The target is a cold-shock protein from Hyphomicrobiales.

Target sequence: MQPYSARAPAAVTPHGIFIQPDDGGADVFVHISAVERAGLRGLNDGQKIKYEIVQDRRSGKSSADNLSVD

Starting nanobody, numbered sequentially along the chain: QVQLVESGGGSVQAGGSLRLSCAASGQTSSIRSMGWFRQAPGKEREGVAALFVKFQTAYYADSVKGRFTVSLDNAKNTVYLQMNSLKPEDTALYYCAAATQYLLRMLGPEDYAYWGQGTQVTVSA

Predicted complex (target, then binder):
């Protein structure tokens, strides 16, 4: 299984960040809690991030989780 | 390397206003986060207001929301703190800080790399 890769941040909100997939797809939302769980204290401009897509079964909404940085 | 110089501090009566300035110099194009912090005698340094340079998204401590406004003049590499409706508890040494990352804890002082010398704000009853 290959994780997705993206650059961050594309946009910033109080609840999380948007990241821009390297494959050129639509921006993906990352909750602030997922960024904190990855142990990140901040992001560089254009930070490369590996991530997985997680879906909420009830809402069907997708978000990025299980982030890692090199 | 980034240097930060605060100005605009002074004495004012409660209910008054002050505007602080923080002029940045050096490699200012690398700055991504900027913030204002304050420290009263015998207390820990606390975050007051901060913003992301690129997005200009502002964050405020609950104790100052509605009274203080942080803003940025990119042409002058200067961040401002407009302080209105000042209270005696706002008395402190105010510091400007900057970081080269988009910080998650914008009001947390421990992640900021660059600091100014501080400017004193004194609010009398």
């Amino acid at each position: 299984m290959q994780p997705y890769s993206a650059r961050a941040p594309a946009a910033v909100t109080p609840h999380g960040i948007f990241i821009q997939p390297d494959d050129g797809g639509a921006d993906v939302f990352v909750h602030i809690s997922a960024v904190e769980r990855a142990g990140l204290r901040g992001l560089n401009d254009g930070q490369k991030i590996k991530y997985e897509i997680v879906q909420d079964r009830r809402s069907g909404k997708s978000s990025a989780d299980n982030l890692s940085v090199d | 390397q980034v240097q930060l110089v605060e100005s605009g501090g002074g004495s004012v009566q409660a209910g008054g206003s002050l505007r602080l300035s923080c002029a940045a110099s050096g490699q200012t194009s690398s700055i991504r986060s900027m913030g204002w912090f304050r420290q009263a005698p015998g207390k820990e340094r606390e975050g007051v207001a901060a913003l992301f340079v690129k997005f200009q998204t502002a964050y405020y401590a609950d104790s100052v929301k509605g009274r203080f406004t942080v803003s940025l003049d990119n042409a002058k590499n200067t961040v401002y703190l407009q302080m209105n409706s000042l209270k005696p508890e706002d008395t402190a040494l105010y510091y400007c800080a900057a970081a080269t990352q988009y910080l998650l804890r914008m009001l947390g002082p421990e992640d900021y790399a660059y600091w100014g010398q501080g400017t004193q704000v004194t609010v009398s009853a």

Every structure and binding effect described here was predicted by computation rather than measured.

The first variant, R32K with Q101P, was predicted to weaken binding. The binder's Arg32 had formed a salt bridge with target Asp45, while its Gln101 lay against target Gly42 and Leu43 and hydrogen-bonded to Asn44. Lysine keeps the charge, but proline cannot supply that hydrogen bond and restricts the backbone. The variant could not be placed reliably, and the starting design stayed.

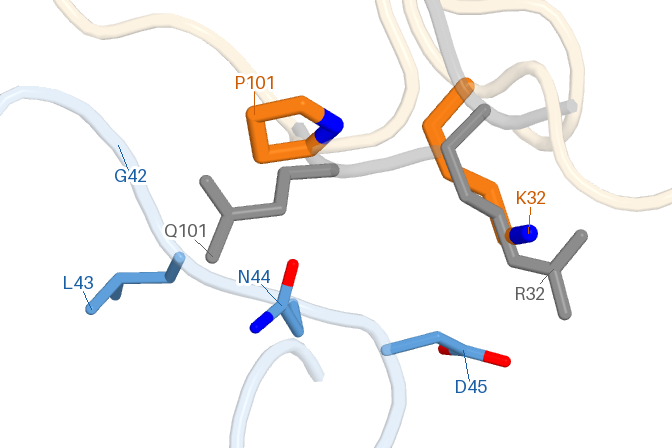
Q101P and R32K near target Gly42 to Asp45, with old side chains gray, new ones orange and target residues blue. In every panel, a dashed line is a polar contact in that particular model; the text counts only contacts that most of the models share.

Replacements F55M and D111M were predicted to destabilize the complex. In CDR2, Phe55 had covered target Pro9 through Val12, whereas methionine reached only Val12. Met111 still touched target Arg41, without aspartate's salt bridge. A broad ring probably suits the small, nonpolar residues of that stretch better than a flexible chain.

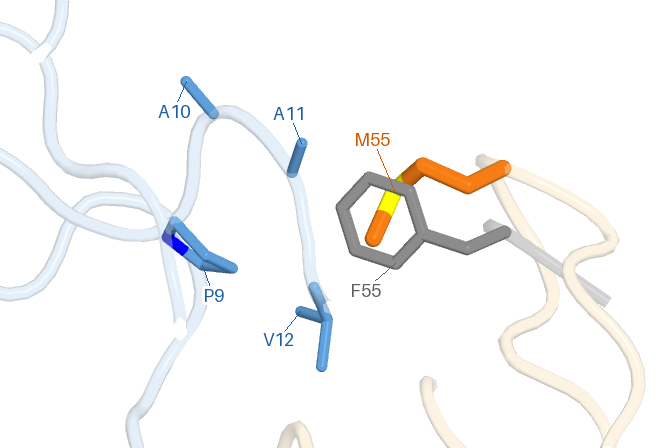
F55M beside target Pro9 to Val12.

A large loss of binding was predicted for R32G, F52H, K54A and L104N together. The binder's Leu104 had rested against target Ile32, Val35 and Arg41, and its Phe52 against target Val12. Polar replacements plausibly suit these greasy contacts poorly, but no dependable binding mode emerged to show it.

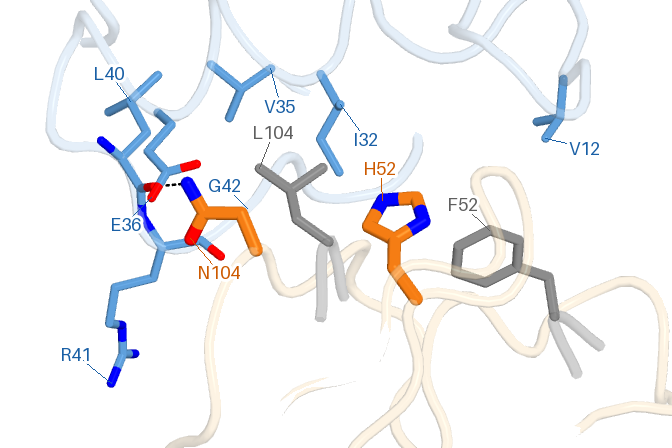
L104N and F52H with target Val12, Ile32, Val35 and Arg41.

Combining K54F, F55I, Y59L and Y102D was predicted to destabilize the complex greatly. In CDR3, Tyr102 had contacted target Pro9, Asn44 and Asp45, hydrogen-bonding to Asp45 and, backbone to backbone, to Leu43. An aspartate there might repel target Asp45, although the variant's position was too uncertain to tell.

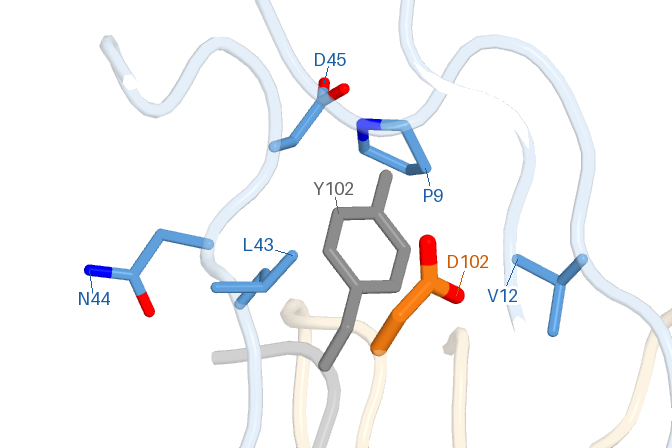
Y102D near target Pro9 and Leu43 to Asp45.

With F55L and Q101T, predicted binding became much weaker. Leucine offers less surface than the ring that covered target Pro9 to Val12, and threonine may be too short to reach target Asn44 as glutamine did. No trustworthy structure was available to check either idea.

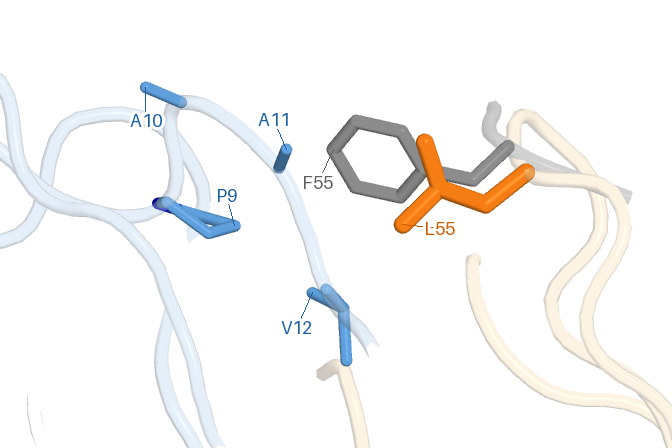
F55L beside target Pro9 to Val12.

The pair R32Y and D111S left predicted binding about the same and was not adopted. Tyr32 lay against target Asp45, and Ser111 only grazed target Arg41, so both salt bridges were gone. The binder's Leu104 gained contact with target Glu36. The bridges were apparently dispensable here, or the new packing made up for them.

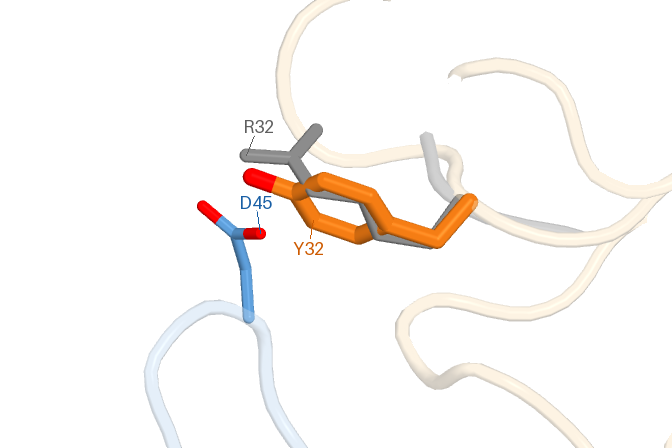
R32Y next to target Asp45.

Introducing Q101H and Y102H was predicted to weaken binding sharply. The original residues had gripped the target's Gly42 to Asp45 loop. Histidine can hydrogen-bond too, but its reach and geometry differ, which may explain why no convincing arrangement was found.

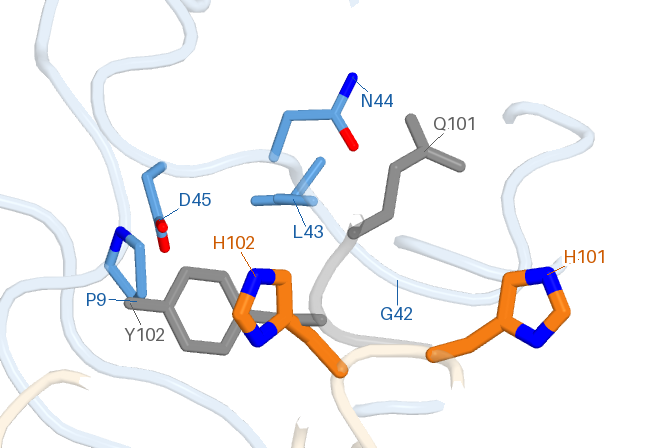
Y102H and Q101H with target Pro9 and Gly42 to Asp45.

At the same positions, Q101I and Y102W were predicted to destabilize the complex. Ile101 touched target Gly42 and Asn44 without the hydrogen bond. Trp102 kept target Pro9 and the backbone bond to Leu43, but lost Asn44 and Asp45. The binder's Thr57 gained contacts with target Val12 and Thr13, which seemingly did not offset the missing polar interactions.

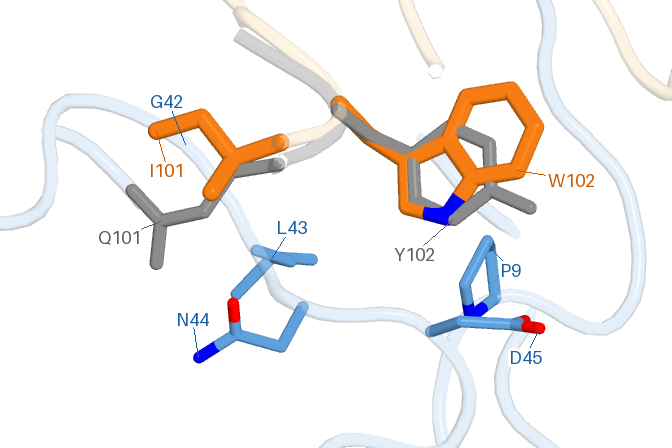
Y102W and Q101I with target Pro9 and Gly42 to Asp45.

Y102M with L103Q was predicted to weaken binding severely. Methionine lacks the ring and hydroxyl that tyrosine presented to the target loop, whereas Leu103 had only brushed target Arg41 and Gly42. Losing tyrosine seemed the likelier cause, though the new contacts could not be established.

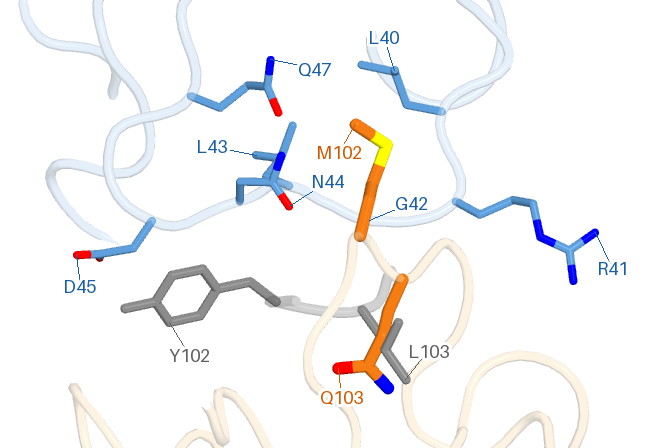
Y102M and L103Q, laid onto the earlier design's pose, near target Leu40 to Asp45.

The variant carrying R32S and L104Q was predicted to destabilize the complex substantially, and its placement was unreliable. Serine cannot form a salt bridge with target Asp45, but R32Y had given that up in a tolerated variant. Suspicion therefore fell more on the polar glutamine facing target Ile32 and Val35.

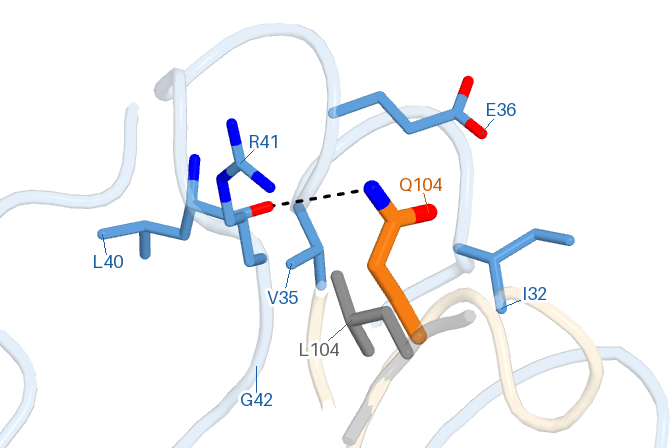
L104Q near target Ile32, Val35 and Arg41.

Next, M34V and M106G were predicted to strengthen binding, making this the best design so far. Neither position held a steady target contact before or after. Elsewhere, the binder's Arg105 met target Ile32, and its Glu110 formed a salt bridge with target Arg41. The replacements may have acted indirectly, by letting CDR3 settle differently.

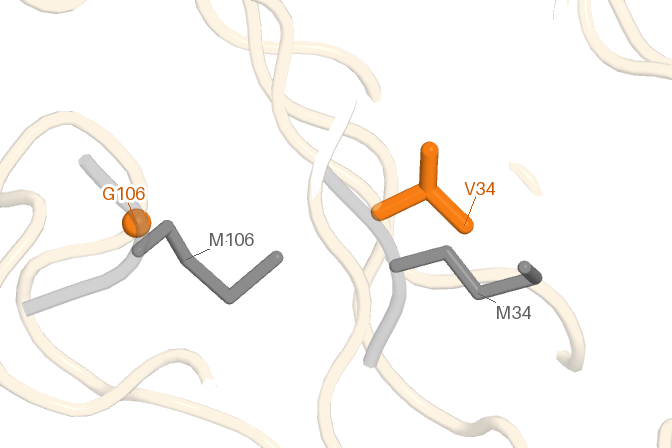
M34V and M106G, with no target residue close enough to be drawn.

On that new background, R32V, F52L, F55G and L104G were predicted to weaken binding greatly. Glycine removed the side chains that had covered target Pro9 to Val12 and the patch around Val35. That loss of nonpolar surface was a plausible cause, but the variant had no well-defined position on the target.

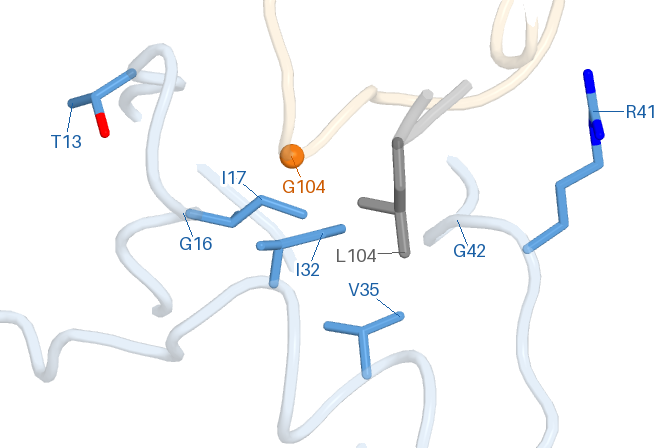
L104G near target Ile17, Ile32, Val35 and Arg41.

Y59L and L103I were predicted to stabilize the complex, and both were carried forward. Leu59 touched target Pro14 as tyrosine had, and Ile103 remained at the fringe of target Arg41 and Gly42. The binder's Leu104 gained contact with target Leu43, hinting at a subtle repacking, but the replaced residues' own contacts did not explain the gain.

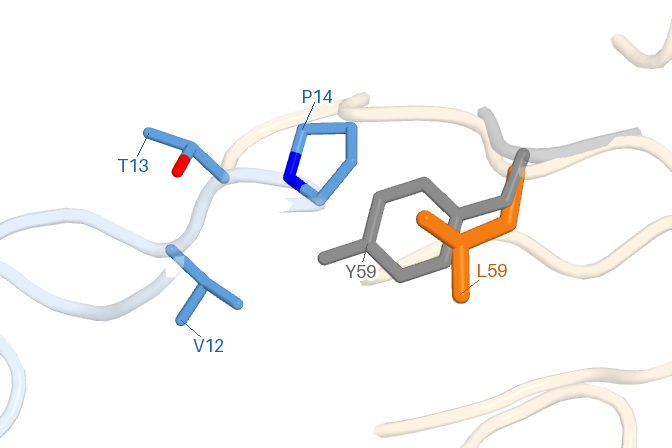
Y59L beside target Val12 to Pro14.

Much weaker binding was predicted for F55Y, Q56R, Q101R and R105G. Tyr55 kept the ring's contacts and added a hydrogen bond to the target's Pro9 backbone, while Arg56 made no steady contact. Arg101 hydrogen-bonded to target Gly42 and Asn44 but left Leu43. Gly105 gave up target Ile32 and a salt bridge to Glu36. In addition, the binder's Leu104 lost target Ile32, and its Lys54 lost a salt bridge with target Asp45. Added hydrogen bonds thus did not guarantee a gain.

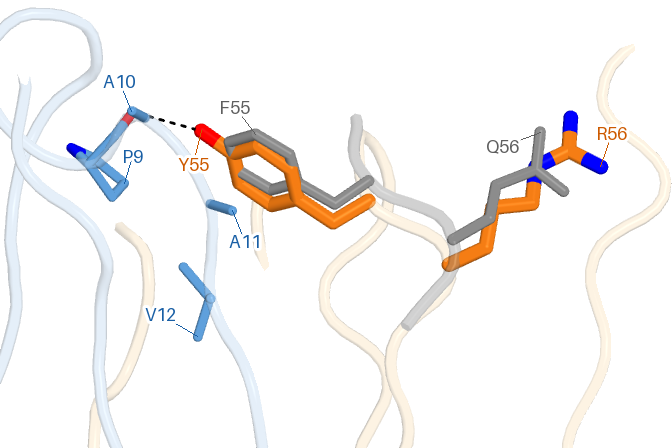
F55Y and Q56R near target Pro9 to Val12.

The set F52I, L59Y, I103L and G108Y was predicted to strengthen binding and became the best design so far, reversing both previously adopted replacements. Ile52 kept target Val12, Tyr59 kept Pro14, and Leu103 stayed peripheral. Tyr108 lay against target Arg41, an interaction that suits an aromatic ring and that glycine had not made. The binder's Thr57 gained target Thr13 and Pro14, and its Leu104 gained Val12, although contacts with target Ile32 and the bridge from binder Lys54 disappeared. No single replacement could be credited.

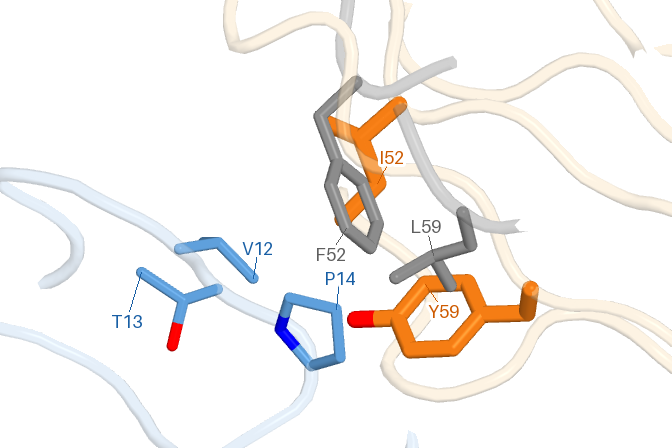
L59Y and F52I beside target Val12 to Pro14.

Against this design, F55L, A58M, Y59I and D111E were predicted to destabilize the complex markedly. Leu55 lost target Ala10, neither Met58 nor Ile59 held target Pro14, and Glu111 failed to keep the salt bridge with target Arg41 despite its charge. The binder's Ile52 and Thr57 also lost packing, suggesting that CDR2 had loosened as a whole.

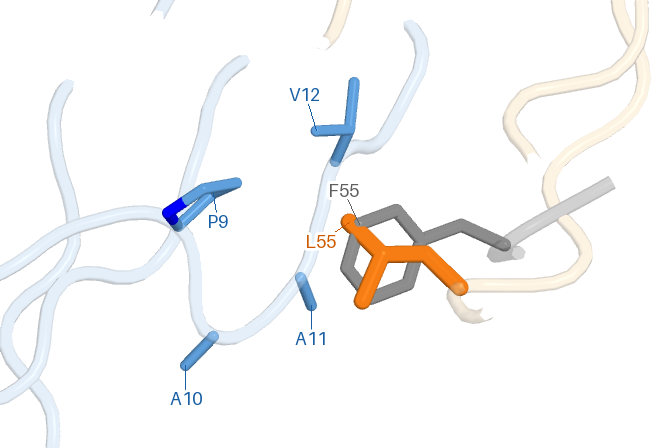
F55L beside target Pro9 to Val12.

Y102R and Y108D were predicted to weaken binding drastically. Each placed an opposite charge where a tyrosine had met a charged target residue, Asp45 and Arg41 respectively. Yet no credible complex resulted, so charge pairing apparently could not substitute for the rings' fit.

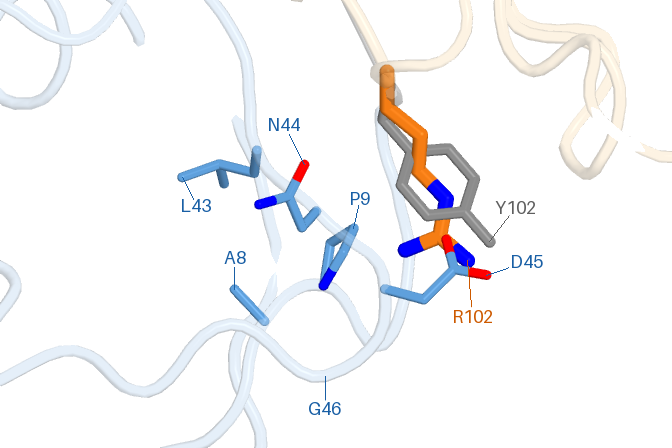
Y102R near target Pro9 and Leu43 to Asp45.

For T57S with Y108K, the prediction was a less stable complex. Thr57 had hydrogen-bonded to the target's Val12 backbone and touched Thr13 and Pro14, whereas serine merely contacted Val12. Lys108 hardly reached target Arg41, perhaps because like charges repel. The binder's Leu104 also lost target Leu43, and its Glu110 lost the bridge to target Arg41.

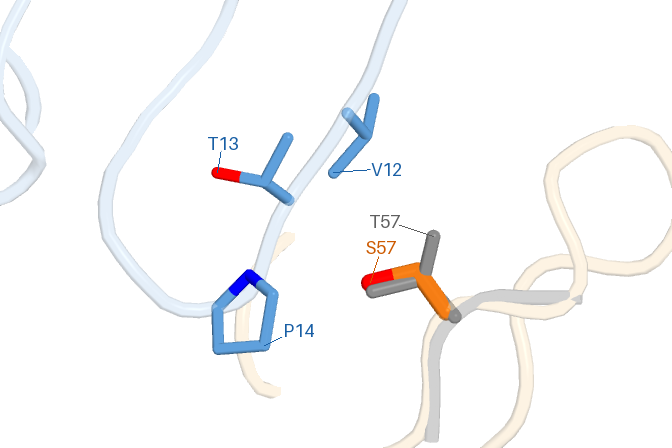
T57S beside target Val12 to Pro14.

The best design overall carried M34V, F52I, M106G and G108Y. It was predicted to bind far more strongly than the starting nanobody, with a confidently modelled interface.

Final sequence: QVQLVESGGGSVQAGGSLRLSCAASGQTSSIRSVGWFRQAPGKEREGVAALIVKFQTAYYADSVKGRFTVSLDNAKNTVYLQMNSLKPEDTALYYCAAATQYLLRGLYPEDYAYWGQGTQVTVSA

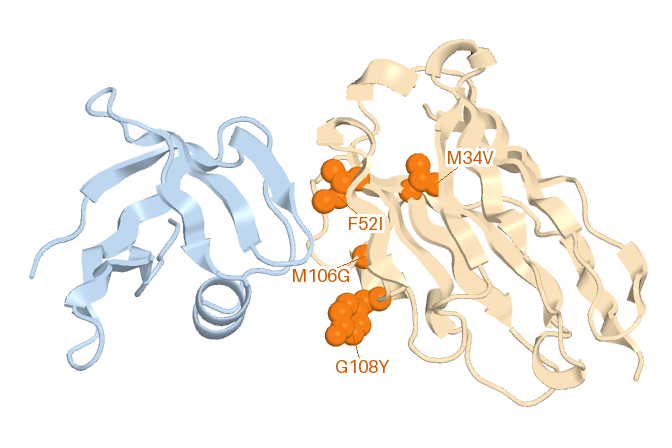
The final complex, with the target pale blue, the binder pale orange and side chains that differ from the start as orange spheres.

The predictions favored a binder that held two stretches of this target. Along target Pro9 to Pro14, they favored CDR2 with a broad ring at Phe55, a nonpolar residue at 52, Thr57 for backbone hydrogen bonding and packing, and tyrosine or leucine at 59. Along target Arg41 to Asp45, they favored CDR3 with Gln101 and Tyr102 for side-chain hydrogen bonds, and a hydrophobic Leu104 reaching target Val12, Ile17 and Leu43. Binder residues 102 and 104 also bonded backbone to backbone with that loop. Target Arg41 was best met by aromatic Tyr108 and acidic Glu110 and Asp111, although the salt bridges from binder Asp111 and Arg32 appeared negotiable. Away from the contacts, the smaller Val34 and Gly106 were favored as a pair.

Because replacements always came in groups, these preferences remain inferences. The predictions argued against losing the ring at binder position 55, replacing Gln101 or Tyr102, making position 104 polar or tiny, and putting a charge at 108.